# Exploring a minibinder for a Clostridia HicB antitoxin

The starting design is a 70-residue, three-helix minibinder that lies against a HicB family antitoxin from Clostridia. Every structure and binding outcome here is a computed prediction, and none has been measured.

Target sequence: MKRVYPVIMEEGNDFVVVYFPDFDSGTQGENIPKAIEMARDAISMLGVTLEDEGRKIPEPSNYDEIKIKKGQIKTFIDVDFDDYRRKNETKTVKKNCTLPSWLCYEAEKANINFSAVLQEALKEKLNISKDKQLLKYVQKEEMLKAL

Starting binder: SSKEKFKKVFNWVKKVEKELFKHWKELSKEVLEELKEIVEEFIKKVKNEYSLILFEILLDLIEFILERKQ

The two are predicted to dock like this:
């Protein structure tokens, strides 16, 4: 599904802030093209998330009715929600493996999802945990100094 | 300098937003709650008007996500 949403941009020195009224949210970028890219990602994520929980994706507001302040501009951002879903889809492959019979019996008895457990274990062995990646980016004490 | 301070905030917020846009489902509720508390602390301490705006936008995104975490 493709839609076009009105957005409000506010340009500062070497950065842009973007507001999306239909989603009560916003984002930023170092320039207009990058801010548009960030906004497309944000609106796609917000819309898909609402749809996945059984809610309708917000309809675009009327562009002419959006009020802006001095120093702000209005524009349109195109979003393709189906394309966003495809780009974030991961193909699965089948892998044959062998387990000790007692372990397979106990896992089946406990109704364990073998594929889910294997995926989680592989991610941990490869150190692909997103929690760990985020914590590396979050340098609280260093950021406090920049405030 | 205050320009360098803002640039650090800007880049930090951008990086965190990118992780949330792409990978929020793979983040634990506990880490998201920790991030929320950190951003709330930054909001209380920040003096730059645009830095405050960026943190407030990020906080709203985190709260949106947390409402949908198990």
């Amino acid at each position: 599904m493709k839609r076009v949403y009105p957005v409000i941009m506010e340009e500062g020195n070497d950065f842009v802030v973007v507001y999306f009224p239909d989603f009560d949210s916003g984002t930023q970028g170092e320039n207009i093209p990058k801010a548009i890219e960030m906004a497309r990602d944000a609106i796609s994520m917000l819309g898909v998330t609402l749809e996945d929980e059984g809610r309708k994706i917000p309809e675009p507001s009327n562009y002419d009715e959006i009020k802006i302040k001095k120093g702000q501009i209005k524009t349109f951002i195109d979003v393709d929600f189906d394309d966003y879903r495809r780009k974030n889809e991961t193909k699965t492959v089948k892998k044959n493996c062998t387990l000790p019979s007692w372990l397979c019996y106990e896992a089946e008895k406990a109704n364990i999802n073998f594929s889910a457990v294997l995926q989680e274990a592989l991610k941990e062995k490869l150190n692909i945990s997103k929690d760990k990646q985020l914590l590396k980016y979050v340098q609280k004490e260093e950021m406090l100094k920049a405030l | 300098s205050s320009k360098e301070k803002f640039k650090k905030v800007f880049n930090w917020v951008k990086k965190v937003e990118k992780e949330l846009f792409k990978h929020w489902k793979e983040l634990s509720k506990e880490v998201l709650e920790e991030l929320k508390e950190i951003v709330e602390e930054f909001i209380k301490k920040v003096k730059n008007e645009y830095s405050l705006i960026l943190f407030e936008i990020l906080l709203d995104l985190i709260e949106f996500i947390l409402e949908r975490k198990q």

The binder's first helix runs across the target's strand residues Phe15, Thr27 and Gln28 and its helical residues Met38 to Thr49. Its other flank, with the following loop and second helix, meets the target's tail from Lys130 to Leu147. The third helix reaches from the target's strands to Leu46, Leu50 and Glu53. Each round edits the current lead, the best design so far.

## Round 1: Lys15Arg

The binder's Lys15, in the first helix, rests on the target's Tyr137. What is the predicted binding outcome of Lys15Arg?

No meaningful shift. Arginine rests on the same ring, probably because either long, positive side chain suits an aromatic face. The starting design remains the current lead.

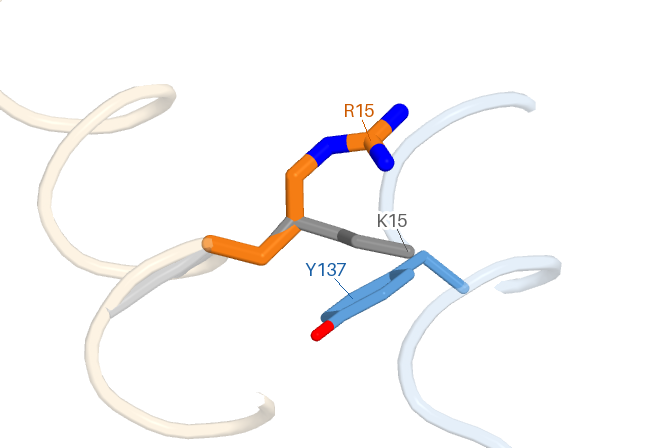
Lys15Arg beside the target's Tyr137, with the old side chain in gray, the new one in orange and target residues in blue. In every panel, a dashed line is a polar contact in that particular model; the discussion ignores those that don't recur across predictions.

## Round 2: Glu34Asp

In the binder's second helix, Glu34 only grazes the target's Leu135. Does Glu34Asp tend to improve or spoil predicted binding?

It seems to do neither. The shorter aspartate has no consistent target contact, but there was apparently little to lose. Glu34 stays.

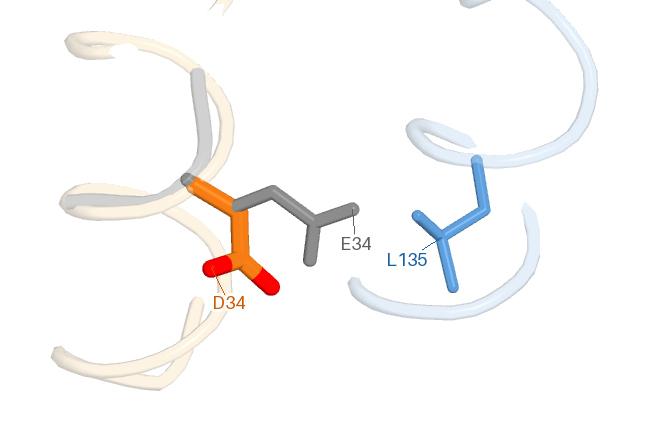
Glu34Asp with the target's Leu135.

## Round 3: Phe21Tyr

The binder's Phe21, in the first helix, packs against the target's Met38 and Ala42, with a backbone hydrogen bond to Tyr84. Is Phe21Tyr an improvement in modelled binding?

Yes, an improvement. Tyrosine keeps those contacts, adds packing against the target's Asp41 and hydrogen-bonds to its Thr27. The likely benefit is a hydroxyl that finds a polar partner while the ring stays in place. This becomes the current lead.

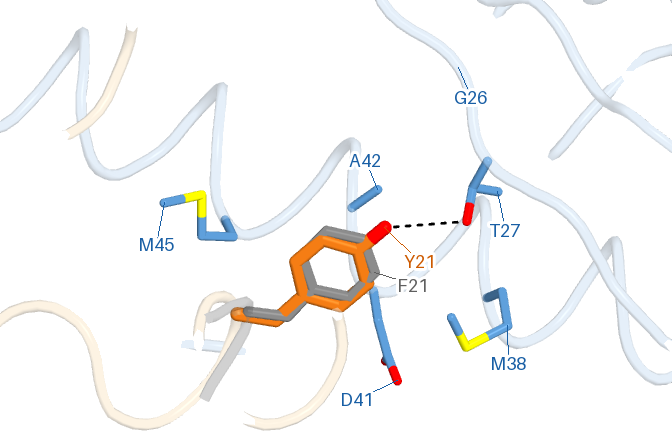
Phe21Tyr among the target's Thr27, Met38, Asp41 and Ala42.

## Round 4: Val31Ala

The binder's Val31, early in the second helix, touches the target's Asp131 and Leu135. Is Val31Ala expected to retain, exceed or fall short of the current lead's binding?

It retains it. Alanine reaches only Asp131, but the binder's Glu34 now leans on Leu135, which may compensate. The edit is not carried forward.

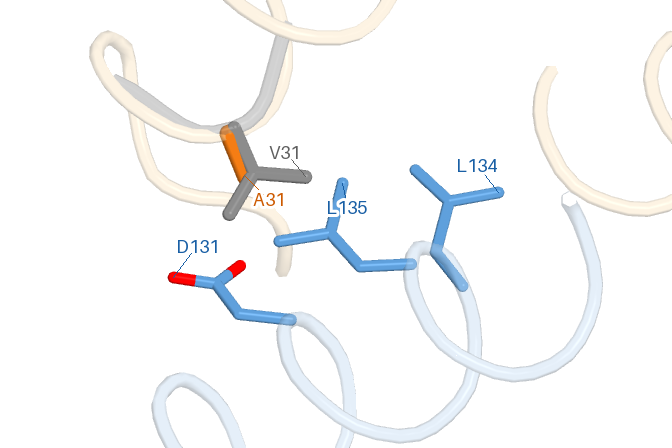
Val31Ala near the target's Asp131, Leu134 and Leu135.

## Round 5: Lys14Arg

In the binder's first helix, Lys14 packs against the target's Glu30 and Met38 and forms a salt bridge with Glu30. What does Lys14Arg do to predicted binding?

It brings a large reduction. Arginine keeps the salt bridge but loses the packing on both residues. Its broad guanidinium group may fit poorly here, even though the charge is unchanged. The edit is dropped.

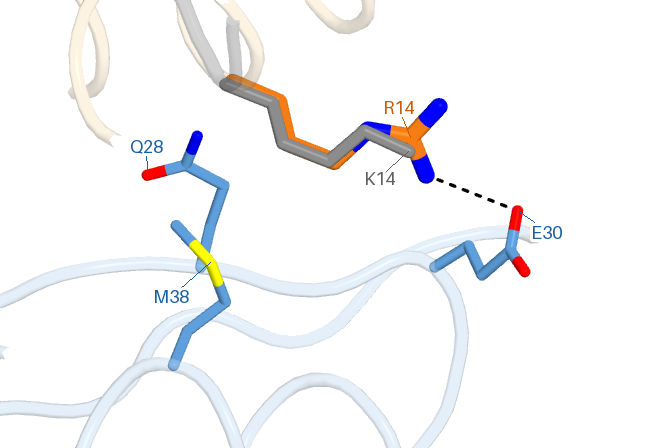
Lys14Arg with the target's Gln28, Glu30 and Met38.

## Round 6: Leu54Val

The binder's Leu54, in the third helix, lies against the target's Gln28. Does Leu54Val help or hurt binding in the model?

Neither, it seems. Valine still reaches Gln28, so the smaller hydrophobic side chain appears sufficient, although the binder's Val46 loses touch with the target's Leu147. Leu54 stays.

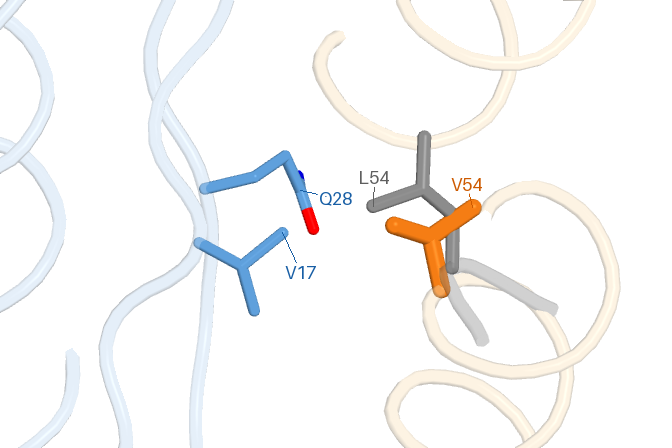
Leu54Val beside the target's Val17 and Gln28.

## Round 7: Ser28Ile

Ser28, in the loop after the binder's first helix, hydrogen-bonds to the target's Asp131 through both backbone and side chain. Does Ser28Ile represent a predicted improvement?

No, a large regression. The variant has no reliably predicted placement on the target, so its contacts cannot be read. Isoleucine lacks serine's hydroxyl and would put greasy bulk beside a carboxylate, which plausibly disrupts this junction. Ser28 stays.

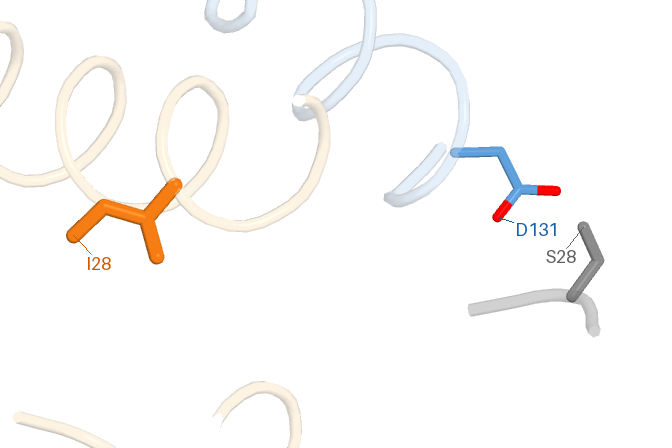
Ser28Ile near the target's Asp131, with the variant laid onto the earlier design's pose.

## Round 8: Lys14Thr

The binder's Lys14 still packs on the target's Met38 and Glu30, pairing with the latter's charge. Does Lys14Thr match, exceed or fall short of the current lead's predicted binding?

It exceeds it by a wide margin. Threonine gives up the salt bridge, keeps the Met38 packing and hydrogen-bonds to the target's Gln28. Taken with the arginine result, this suggests that a compact fit matters more here than positive charge. The variant becomes the current lead.

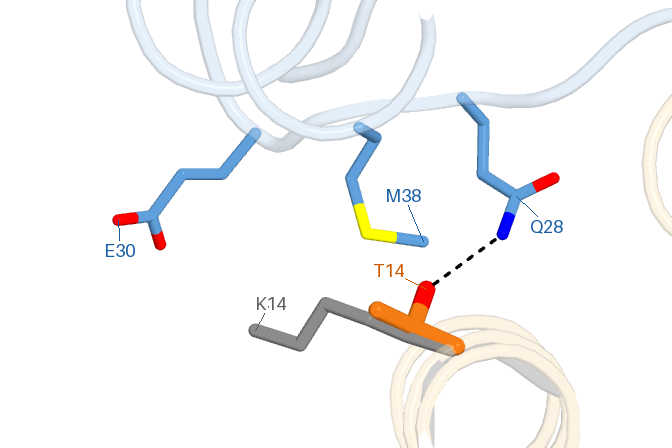
Lys14Thr with the target's Gln28, Glu30 and Met38.

## Round 9: Glu19Phe

In the current lead, Glu19 of the first helix makes no lasting contact with the target. What is the computed binding outcome of Glu19Phe?

A reduction. The ring packs against the target's Lys130, Gln133, Leu134 and Tyr137. However, the binder's Trp12 and Val16 lose their packing on Tyr137, and its Asn11 loses a backbone hydrogen bond to it. The newcomer may be displacing better contacts than it makes. Glu19 stays.

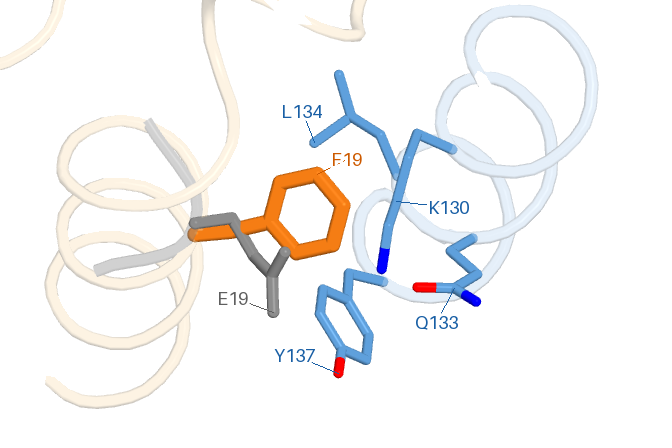
Glu19Phe among the target's Lys130, Gln133, Leu134 and Tyr137.

## Round 10: Phe64Ser

The binder's Phe64, late in the third helix, covers the target's Leu46, Thr49 and Leu50. Does Phe64Ser tend to improve or spoil predicted binding?

It spoils it badly. Serine merely brushes the target's Asp24 and Leu46, and the same distant Tyr137 contacts disappear as in the previous round. A small polar side chain probably leaves this largely hydrophobic patch uncovered. The edit is dropped.

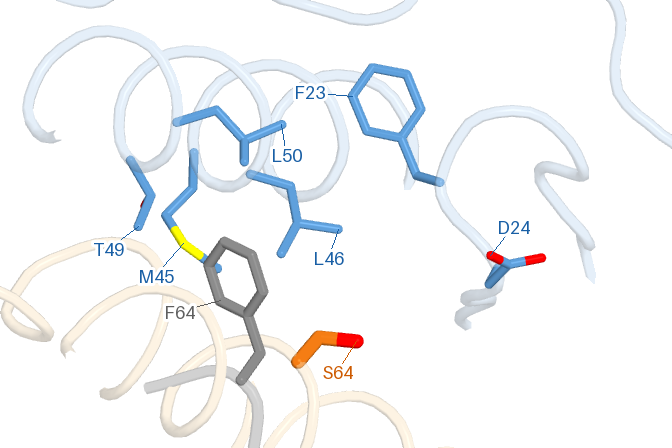
Phe64Ser near the target's Asp24, Leu46, Thr49 and Leu50.

## Round 11: Leu27Ile + Phe42Trp

The binder's loop residue Leu27 touches the target's Lys130 and Leu134, while Phe42, in its second helix, touches the target's Lys140, Met143, Leu144 and Leu147. Is Leu27Ile + Phe42Trp expected to improve binding?

Yes, an improvement, and both edits enter the current lead. Isoleucine keeps only Leu134, and tryptophan keeps Met143 and Leu147. Elsewhere, the binder's Val16 gains packing on Leu134, its Lys47 forms a backbone hydrogen bond with Leu147, and its Trp12 switches its hydrogen bond from the backbone of the target's Val138 to that of Tyr137. The target's tail may settle better against the pair, but neither edit can be credited alone.

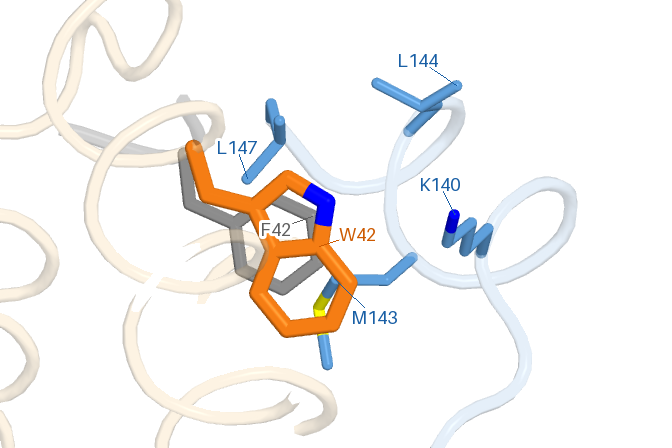
Phe42Trp among the target's Lys140, Met143, Leu144 and Leu147.

## Round 12: Phe10Trp

The binder's Phe10, in the first helix, sits against the target's Phe15, Gln28, Gly29 and Glu30. Does Phe10Trp retain, exceed or fall short of the current lead's modelled binding?

It falls far short. Tryptophan loses the target's Phe15 while keeping the rest, and the binder's Tyr50 loses its hydrogen bond and packing with the target's Glu10. The larger ring seems too bulky for this site against the strands. Phe10 stays.

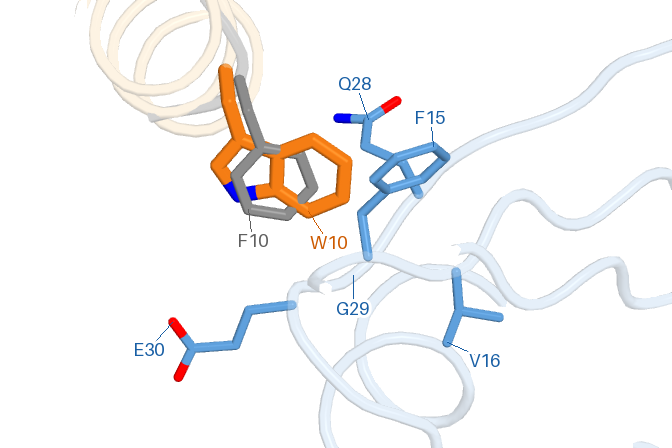
Phe10Trp with the target's Phe15, Gln28, Gly29 and Glu30.

## Round 13: Lys5Arg

Near the start of the binder's first helix, Lys5 rests on the target's Ala146. How does predicted binding respond to Lys5Arg?

With no meaningful shift. Arginine makes the same contact, which presumably either long side chain can supply. The backbone bond from the binder's Lys47 to the target's Leu147 vanishes without evident cost. The current lead is unchanged.

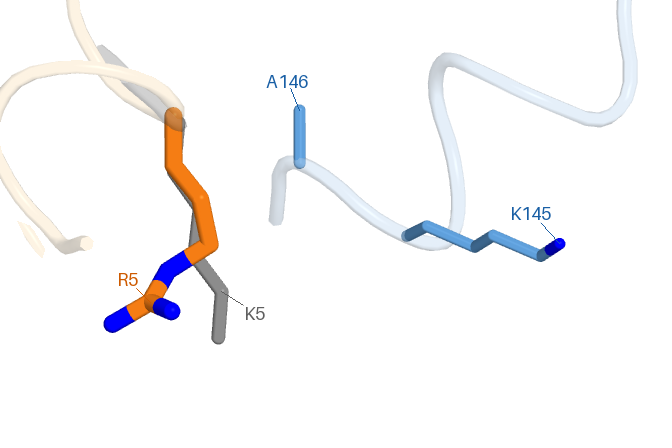
Lys5Arg beside the target's Lys145 and Ala146.

## Round 14: Glu34Arg

The binder's Glu34 still only skims the target's Leu135. Is Glu34Arg likely to strengthen or weaken computed binding?

It appears to do neither. Arginine just brushes the target's Val138. With both shortening and charge reversal tolerated, this position probably lies at the fringe of the interface. The edit is not kept.

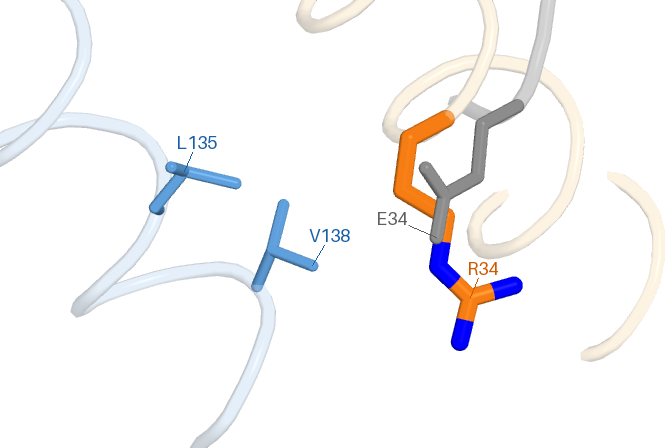
Glu34Arg near the target's Leu135 and Val138.

## Round 15: Lys5Gln

The binder's Lys5 remains against the target's Ala146. Does Lys5Gln represent an improvement in predicted binding?

No, it is neither better nor worse. Glutamine hydrogen-bonds to the backbone of Ala146 and packs on it and Leu147. Meanwhile, the binder's Lys47 and Phe55 lose the target's Leu147, and its Ile38 loses the target's Lys140. Gains and losses may cancel, and positive charge seems dispensable here. Lys5 stays.

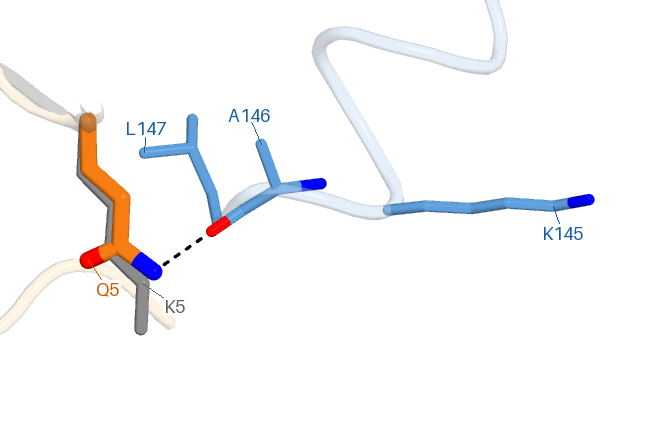
Lys5Gln with the target's Lys145, Ala146 and Leu147.

## Round 16: Leu20Tyr

The binder's Leu20, in the first helix, makes only glancing contact with the target's Met45. Is Leu20Tyr predicted to retain, exceed or fall short of the current lead's binding?

It falls short. Tyrosine packs on the target's Leu134, but the binder's Ser28 loses its backbone bond to the target's Asp131, and its Tyr50 loses packing on the target's Glu10 and Val17. The bigger ring may nudge the binder out of position. The edit is dropped.

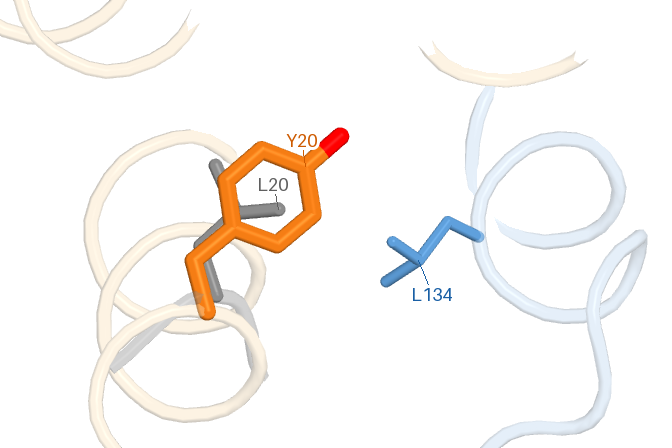
Leu20Tyr beside the target's Leu134.

## What this target wants from a binder

The best design carries Lys14Thr + Phe21Tyr + Leu27Ile + Phe42Trp. It has a confidently modelled interface and is predicted to bind far better than the starting design.

Final binder: SSKEKFKKVFNWVTKVEKELYKHWKEISKEVLEELKEIVEEWIKKVKNEYSLILFEILLDLIEFILERKQ

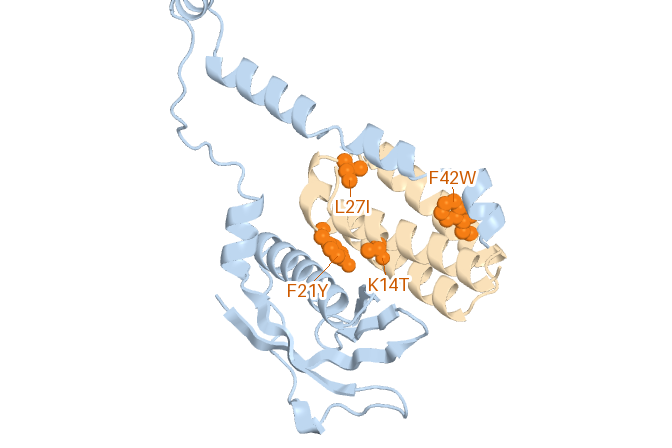
The final complex, with the target in pale blue, the binder in pale orange and the side chains that differ from the start as orange spheres.

Along the binder's first helix, the predictions favor close fit with well-placed hydroxyls. They prefer phenylalanine at position 10 against the target's Phe15, a compact threonine at 14 reaching the target's Gln28 and Met38, and tyrosine at 21, which packs on the target's Met38 and Ala42 while bonding to its Thr27.

Elsewhere they favor serine at binder position 28 for the target's Asp131, and a large hydrophobic side chain at 64 over the target's Leu46 and Leu50. Against the target's tail, Ile27 and Trp42 are supported as a pair. Binder positions 5, 15, 31, 34 and 54 tolerate the edits tried.

The predictions disfavor arginine at binder position 14, tryptophan at 10, isoleucine at 28 and serine at 64. They also disfavor phenylalanine at 19 and tyrosine at 20, where new aromatic packing comes with the loss of established contacts.